Editing a helical minibinder against an actinomycete plasmid protein

A phenylalanine in a long loop is the most distinctive residue of this site on the target, the plasmid replication, integration and excision activator from Actinomycetes. An 88-residue minibinder was modelled around it. All structures and binding effects here were computed rather than measured, with each verdict reflecting how a structure prediction rated the interface.

Target sequence: MAIPHNFRVTFDEAFPHGCYMVGEVEQIKDFEASTASKPVFARDKATGEFVWQVTVVDCDPDARDKTVKIKVSSPVRPVPPAPLAGLPFIPVEFDGMTVTPWLNGQRIAYSVRAREMRAPRAAGKPSTASAGSAAGKDAA

Starting binder: GASRASRRVSRRILRRLRRKLRARGIPRRERRRAVRALRRNIREGGLDLAELREFAREFARDPGLYGLAPQIQVLIVEAFAEVFAEEQ

In silico complex, binder last:
């Protein structure tokens, strides 16, 4: 039996207290193909989609890493949901999450990936959240 | 254009990275690709020494944005830090 190198996790398992997006969605470069004056953007080797990075703050007060960077494969820039009314925070959730362990010196670290970023289902009505994810197709 | 100091420091960074990659057991093909990629970004850009320091700082701030494997990212940051510490 082989231990898998890549593990599927649900959002609720990874972020039982939820998380908020901070900063902006960034596009990941292909450093090997880029030059200083001509960036080339990275693509997911399995899907061919562009790769984006979303930085979130873990709402767990006991989290060892309060800030987590999540890579999202998407043909267009993921669109953040609306901020909570009266607050400067953008609560987000992720579907299709996987984690990949790697050795950072003598410590195990994790790379986190997702297939989609969306509004929290518990915070909104189901039909509104579905409509938001469909809008991403037009950005190409 | 790049100065003699900038070219000297760049060469030291690349040599340091090559050594660190080998010490960590990174396969030869991956080592060559990483070193070539870094060379293209710091030598072909014509960076002077101040610009090279700034590139190193920007890289270290968020290495994940450069699309390299996480272990390679860490070793590049270490190579920058070590060479610039020696230049102080």
């Amino acid at each position: 039996m082989a231990i898998p190198h890549n593990f599927r996790v649900t959002f609720d398992e990874a972020f039982p207290h939820g998380c908020y997006m901070v900063g902006e969605v960034e596009q990941i470069k292909d450093f090997e193909a880029s030059t200083a004056s001509k960036p080339v953007f990275a693509r997911d080797k399995a899907t061919g989609e562009f790769v984006w990075q979303v930085t979130v703050v873990d709402c767990d007060p006991d989290a060892r890493d309060k800030t987590v960077k999540i890579k999202v494969s998407s043909p267009v820039r993921p669109v953040p949901p609306a901020p909570l009314a009266g607050l400067p925070f953008i609560p987000v959730e992720f579907d299709g999450m996987t984690v990949t362990p790697w050795l950072n010196g003598q410590r195990i670290a994790y790379s986190v990936r997702a297939r989609e970023m969306r509004a929290p289902r518990a915070a909104g009505k189901p039909s509104t959240a579905s409509a938001g994810s469909a809008a991403g197709k037009d950005a190409a | 254009g790049a100065s003699r100091a900038s070219r000297r420091v760049s060469r030291r960074i690349l040599r340091r990275l090559r050594r660190k990659l080998r010490a960590r057991g990174i396969p030869r093909r991956e080592r060559r690709r990483a070193v070539r990629a870094l060379r293209r970004n710091i030598r072909e850009g014509g960076l002077d020494l101040a610009e090279l320091r700034e590139f190193a700082r920007e890289f270290a701030r968020d290495p994940g944005l450069y699309g390299l494997a996480p272990q390679i990212q860490v070793l590049i940051v270490e190579a920058f830090a070590e060479v610039f510490a020696e230049e102080q």

That phenylalanine, target F31, lay among binder residues A37, L38 and N41 of helix 2, F55 and F59 of helix 3, and Y66 and L68 of the following loop. This binder loop also hydrogen-bonded to the target backbone, while P70 and V74 of helix 4 rested on target W102.

Each round edited the best design so far, the incumbent. Edited residues always belong to the binder, and the residues they touch to the target.

1. The first edits were R40K, D62E and L68F. R40 had hydrogen-bonded to the E32 backbone, D62 had bonded to Q53 and formed a salt bridge with K69, and L68 had touched F31. The variant scored far below the incumbent and could not be placed reliably. Each edit kept its chemical class, so altered reach or shape may have been responsible.

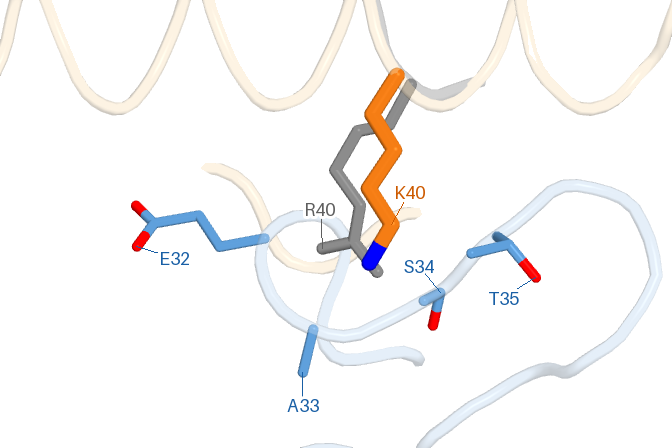
R40K overlaid on the earlier pose, with the old side chain gray, the new one orange and target E32 through T35 blue. The close-ups each come from a single predicted structure, whose polar contacts are dashed; the description keeps to bonds found in a majority of the models.

2. R24Y, L65R and L68Y came next. R24, in helix 1, had no steady partner, L65 lay against E26 and Q53, and L68 met F31. The modelled interaction became much weaker. No dependable pose emerged, perhaps because larger, more polar groups fitted poorly where the loop leucines had been.

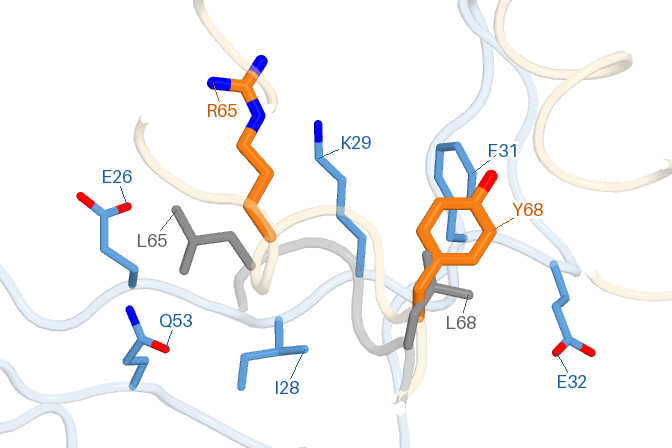
L65R and L68Y on the earlier pose, near target E26, K29, F31 and Q53.

3. R33Y and N41V changed helix 2, where R33 had leaned on E32 and N41 on F31. The pair was predicted to impair binding severely, and the binder's position became uncertain. Losing a positive charge near E32, or putting a branched valine into the helix, could explain this.

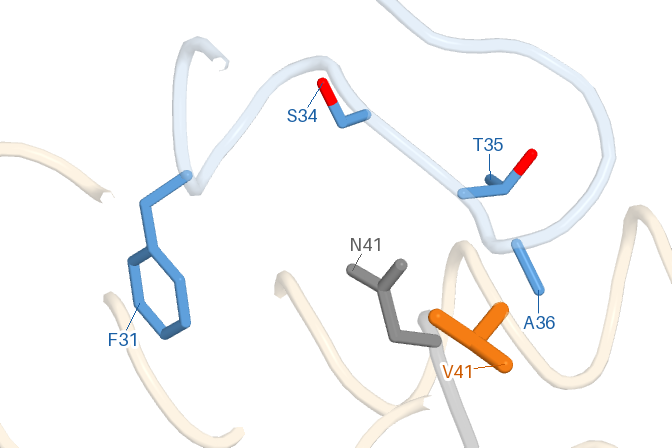
N41V beside target F31, S34, T35 and A36.

4. R33L, R40S and D62L replaced two arginines that contacted E32 and the aspartate that met Q53 and K69. This design scored well below the incumbent, with no trustworthy placement. Leucine cannot form a salt bridge and serine has little reach, so lost polar contacts were a plausible cause.

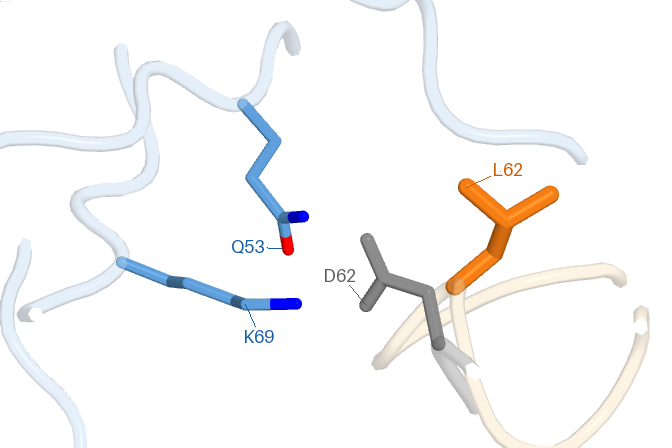
D62L on the earlier pose, with target Q53 and K69.

5. In helix 3, F59Q and R61A altered a ring that packed against F31 and an arginine that only grazed K69. Binding was predicted to be far weaker. No clear pose remained, but the lost aromatic contact seemed the likelier cause.

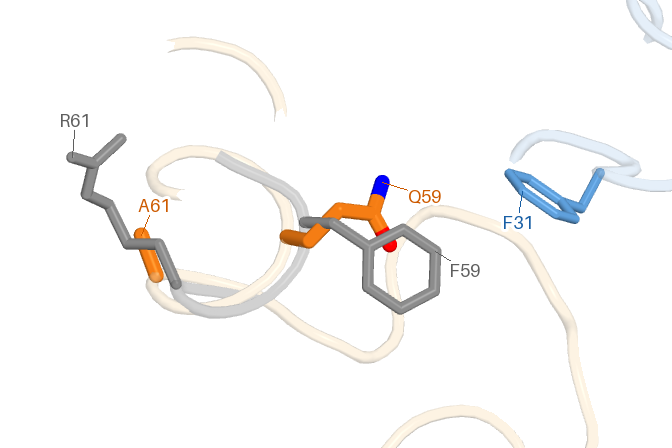
F59Q and R61A with target F31.

6. R33H, R40Y and F59L exchanged both arginines at E32 and a ring beside F31. Together they were predicted to be very harmful, leaving the complex poorly defined. Leucine may not have matched the ring's shape, though the arginine losses could equally have been responsible.

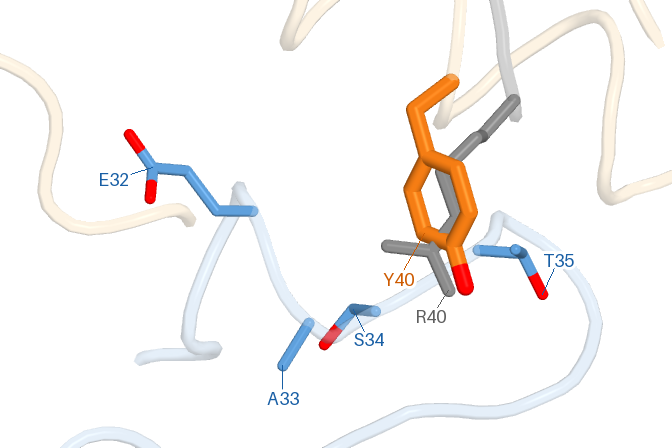
R40Y alongside target E32 through T35.

7. L38A and Y66K changed two residues that packed against F31, with Y66 also bonding to it backbone to backbone. The modelled interaction weakened sharply, and no convincing arrangement was found. A smaller side chain and a charged one probably left F31 less well covered.

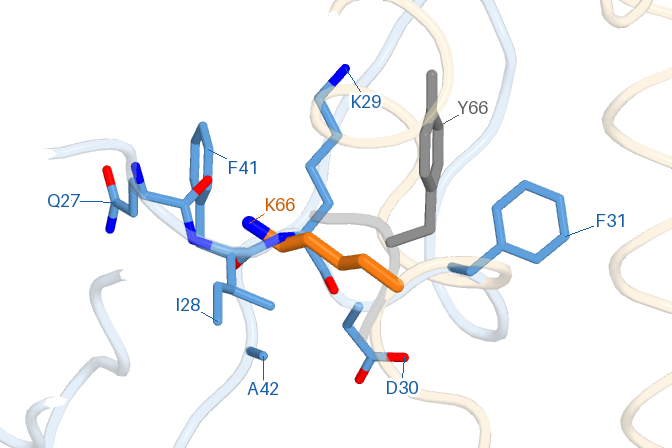
Y66K on the earlier pose, near target Q27 through F31.

8. G64S and G67N gave side chains to two loop glycines. G64 had brushed I28, Q53 and K71, and G67 had shared a backbone hydrogen bond with K29. The variant scored above the incumbent and replaced it. S64 hydrogen-bonded to Q53 and, through its backbone, to K71. N67 kept the K29 bond, packed against D30 and A42, and bonded to the F31 backbone. Binder I76 gained contact with F31, while binder F55 lost its packing there and Y66 its backbone bond. Added hydrogen bonds and a less flexible loop may have outweighed those losses, though neither edit was tested alone.

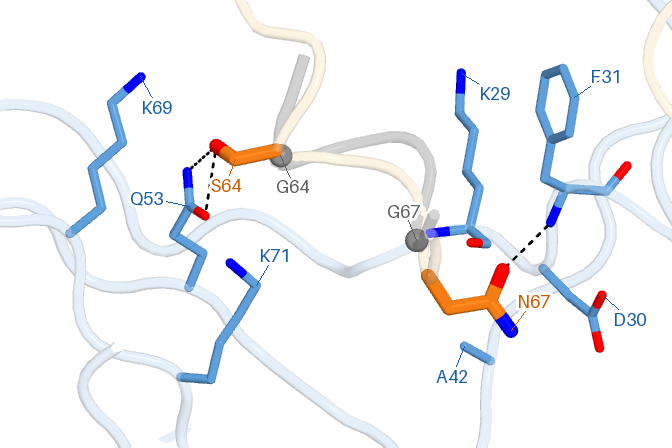
G67N and G64S among target K29, D30, F31, A42, Q53 and K71.

9. N41Q, F55W and Q71E followed. In the new incumbent, N41 touched F31 and bonded to the F31 and S34 backbones, F55 lacked a steady partner, and Q71 skimmed W102 and L103. The variant was predicted to bind more tightly, and all three edits were carried forward. Q41 kept those bonds and added packing against S34 and T35, W55 reached A36, and E71 settled on W102. Binder R40 also met T35. Broader coverage of the target loop was a likely benefit, but the credit could not be divided.

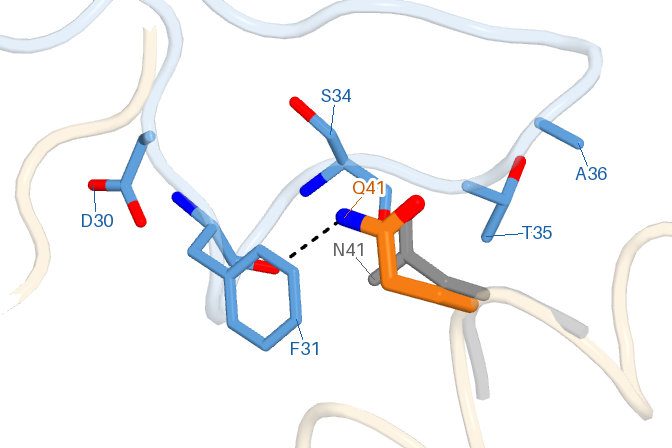
N41Q beside target F31, S34, T35 and A36.

10. R24Q and Y66D replaced an arginine that now bonded to the L103 backbone and a tyrosine lying against K29 and F31. They were predicted to impair binding greatly, and the pose became unreliable. Aspartate probably made a poor substitute for a ring beside F31, and glutamine may have fallen short of L103.

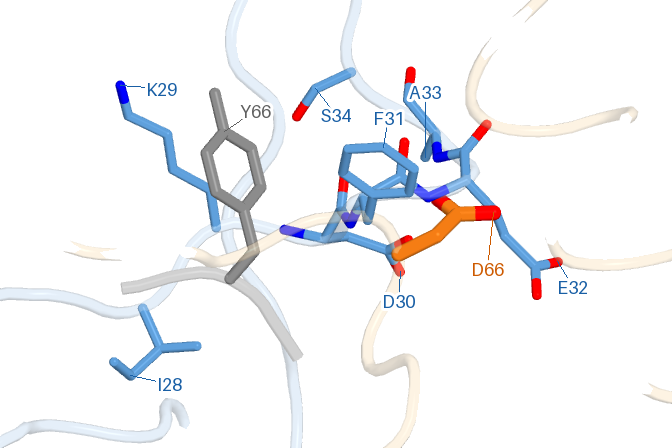
Y66D on the earlier pose, near target K29, D30 and F31.

11. L68F and E71G changed residues resting on F31 and W102, respectively. The result scored far below the incumbent. The binder adopted a different pose, in which F68 had no steady contact and G71 lay just within reach of V57, D58 and C59. Crowding near F31, or glycine loosening helix 4, might have disfavored the original arrangement.

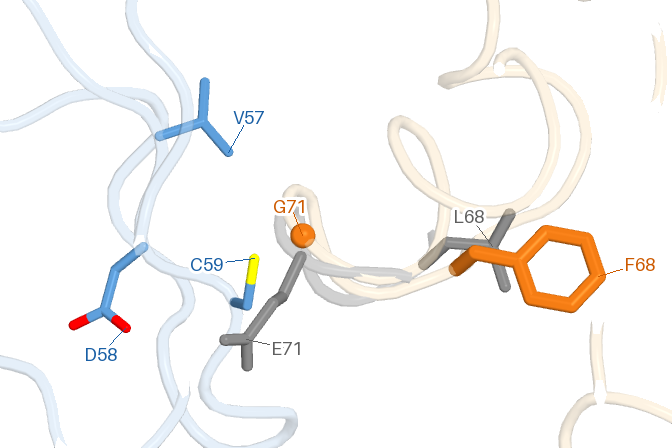
E71G and L68F, with the old binder overlaid on the new pose by target V57, D58 and C59.

12. Q41L and L68K altered two neighbors of F31, of which Q41 also bonded to the target backbone. The modelled interaction grew much weaker, with no secure placement. Leucine lacks a hydrogen-bonding amide and lysine brings charge to a nonpolar cluster, so either could have been costly.

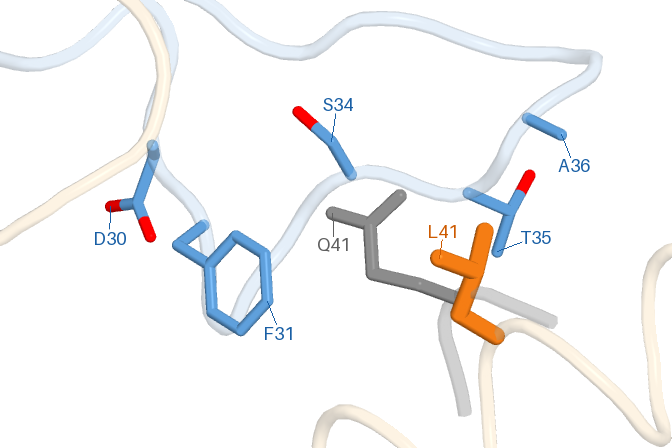
Q41L on the earlier pose, with target F31, S34 and T35.

13. F59A was paired with N67H. F59 had packed against F31, while N67 had touched D30 and A42 and bonded to the K29 and F31 backbones. The pair was predicted to be highly harmful and gave no credible pose. Alanine probably left a gap, and histidine may not have reproduced asparagine's bonding geometry.

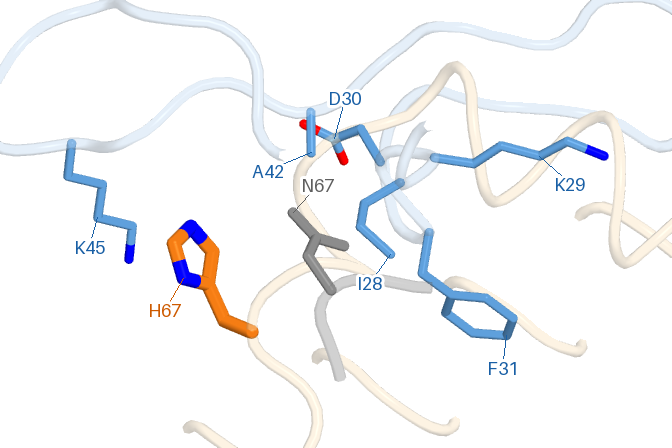
N67H on the earlier pose, near target K29, D30, F31 and A42.

14. R33K, E44Y and P70S were combined. R33 had formed a salt bridge with E32 while lying near the like-charged K45, E44 had grazed T35, and P70 had rested on W102. Predicted binding fell steeply. Without a reliable pose the cause stayed unclear, although losing proline's ring against tryptophan was one candidate.

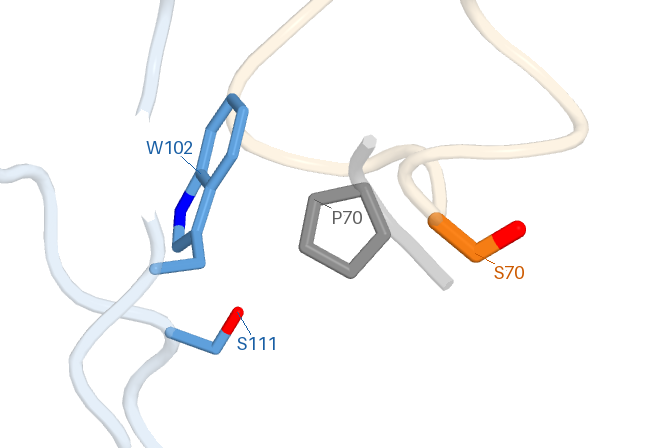
P70S on the earlier pose, beside target W102 and S111.

15. W55F and L65D changed the tryptophan on A36 and the leucine against E26 and Q53. The variant scored far below the incumbent. F55 still touched A36, whereas D65 kept only its backbone bond to K29. Binder D62 lost its bond to Q53, and binder S64 traded its K71 bond for one to K69. Repulsion between D65 and target E26 plausibly disturbed the loop.

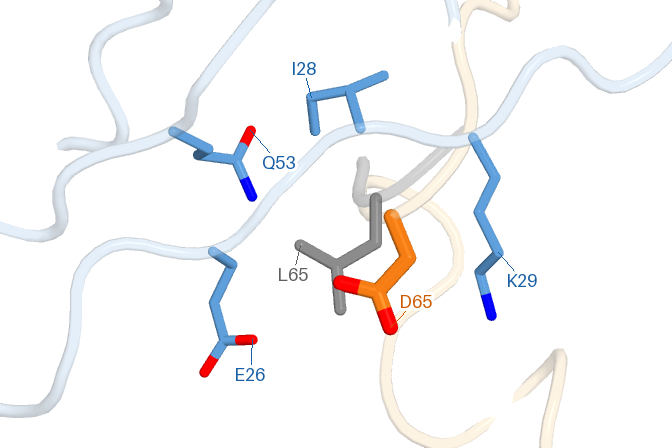
L65D among target E26, I28, K29 and Q53.

16. R24D, F59W and Y66E replaced the arginine bonded to L103 and two rings flanking F31. The design was predicted to bind much more weakly, and its placement was uncertain. As in round 10, an acid at binder position 66 may have suited F31 poorly, but position 24 changed both times, and tryptophan added bulk here.

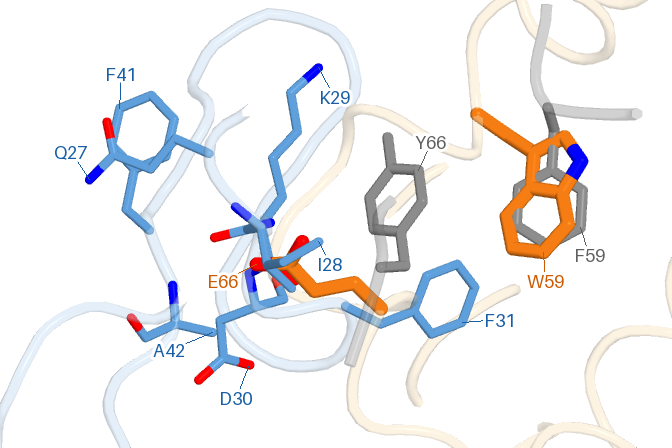
Y66E and F59W on the earlier pose, near target K29, D30 and F31.

17. W55I and F59I put isoleucines where helix 3 had met A36 and F31. The modelled interaction weakened greatly. I55 made no steady contact and I59 scarcely reached F31, and a new salt bridge from binder E58 to target K29 did not compensate. Isoleucine was apparently too short to replace these rings.

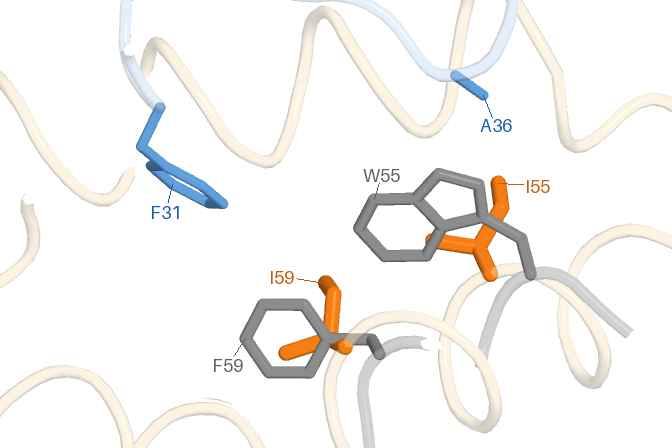
W55I and F59I with target F31 and A36.

18. L38K, E44L and E71D changed residues that had packed against F31, brushed T35 and rested on W102, respectively. The set was predicted to be strongly harmful, and no well-defined complex resulted. Burying lysine beside F31 was a likely penalty, and the shorter aspartate may have missed W102.

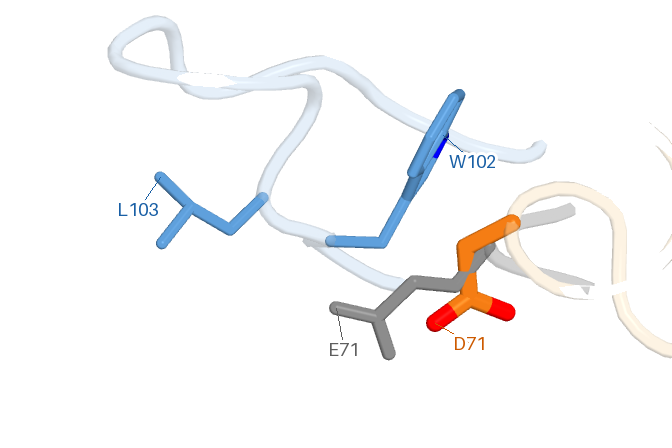
E71D on the earlier pose, beside target W102 and L103.

The best design was the incumbent from round 9, carrying N41Q, F55W, G64S, G67N and Q71E. It scored far above the starting binder, and its interface was predicted with confidence.

Final binder: GASRASRRVSRRILRRLRRKLRARGIPRRERRRAVRALRRQIREGGLDLAELREWAREFARDPSLYNLAPEIQVLIVEAFAEVFAEEQ

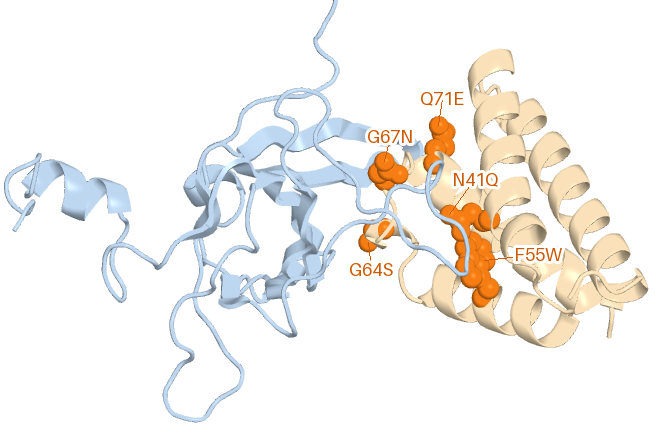
The final complex, with the target pale blue, the binder pale orange and side chains that differ from the start as orange spheres.

The predictions favor a binder that surrounds target F31 with nonpolar and aromatic side chains, here A37, L38, F59, Y66, L68 and I76. They also favor polar groups that reach the target loop's backbone, supplied by binder R40, Q41 and N67. Binder D62 and S64 suit the polar patch of target Q53, K69 and K71. At the edges, binder L65 covers target E26, W55 covers A36, and P70, E71 and V74 meet W102.

Because the edits came in groups, the cautions are inferences. The predictions argue against placing charges around target F31, resizing binder F59 or L68, putting an acid beside target E26, and removing the arginines that reach target E32.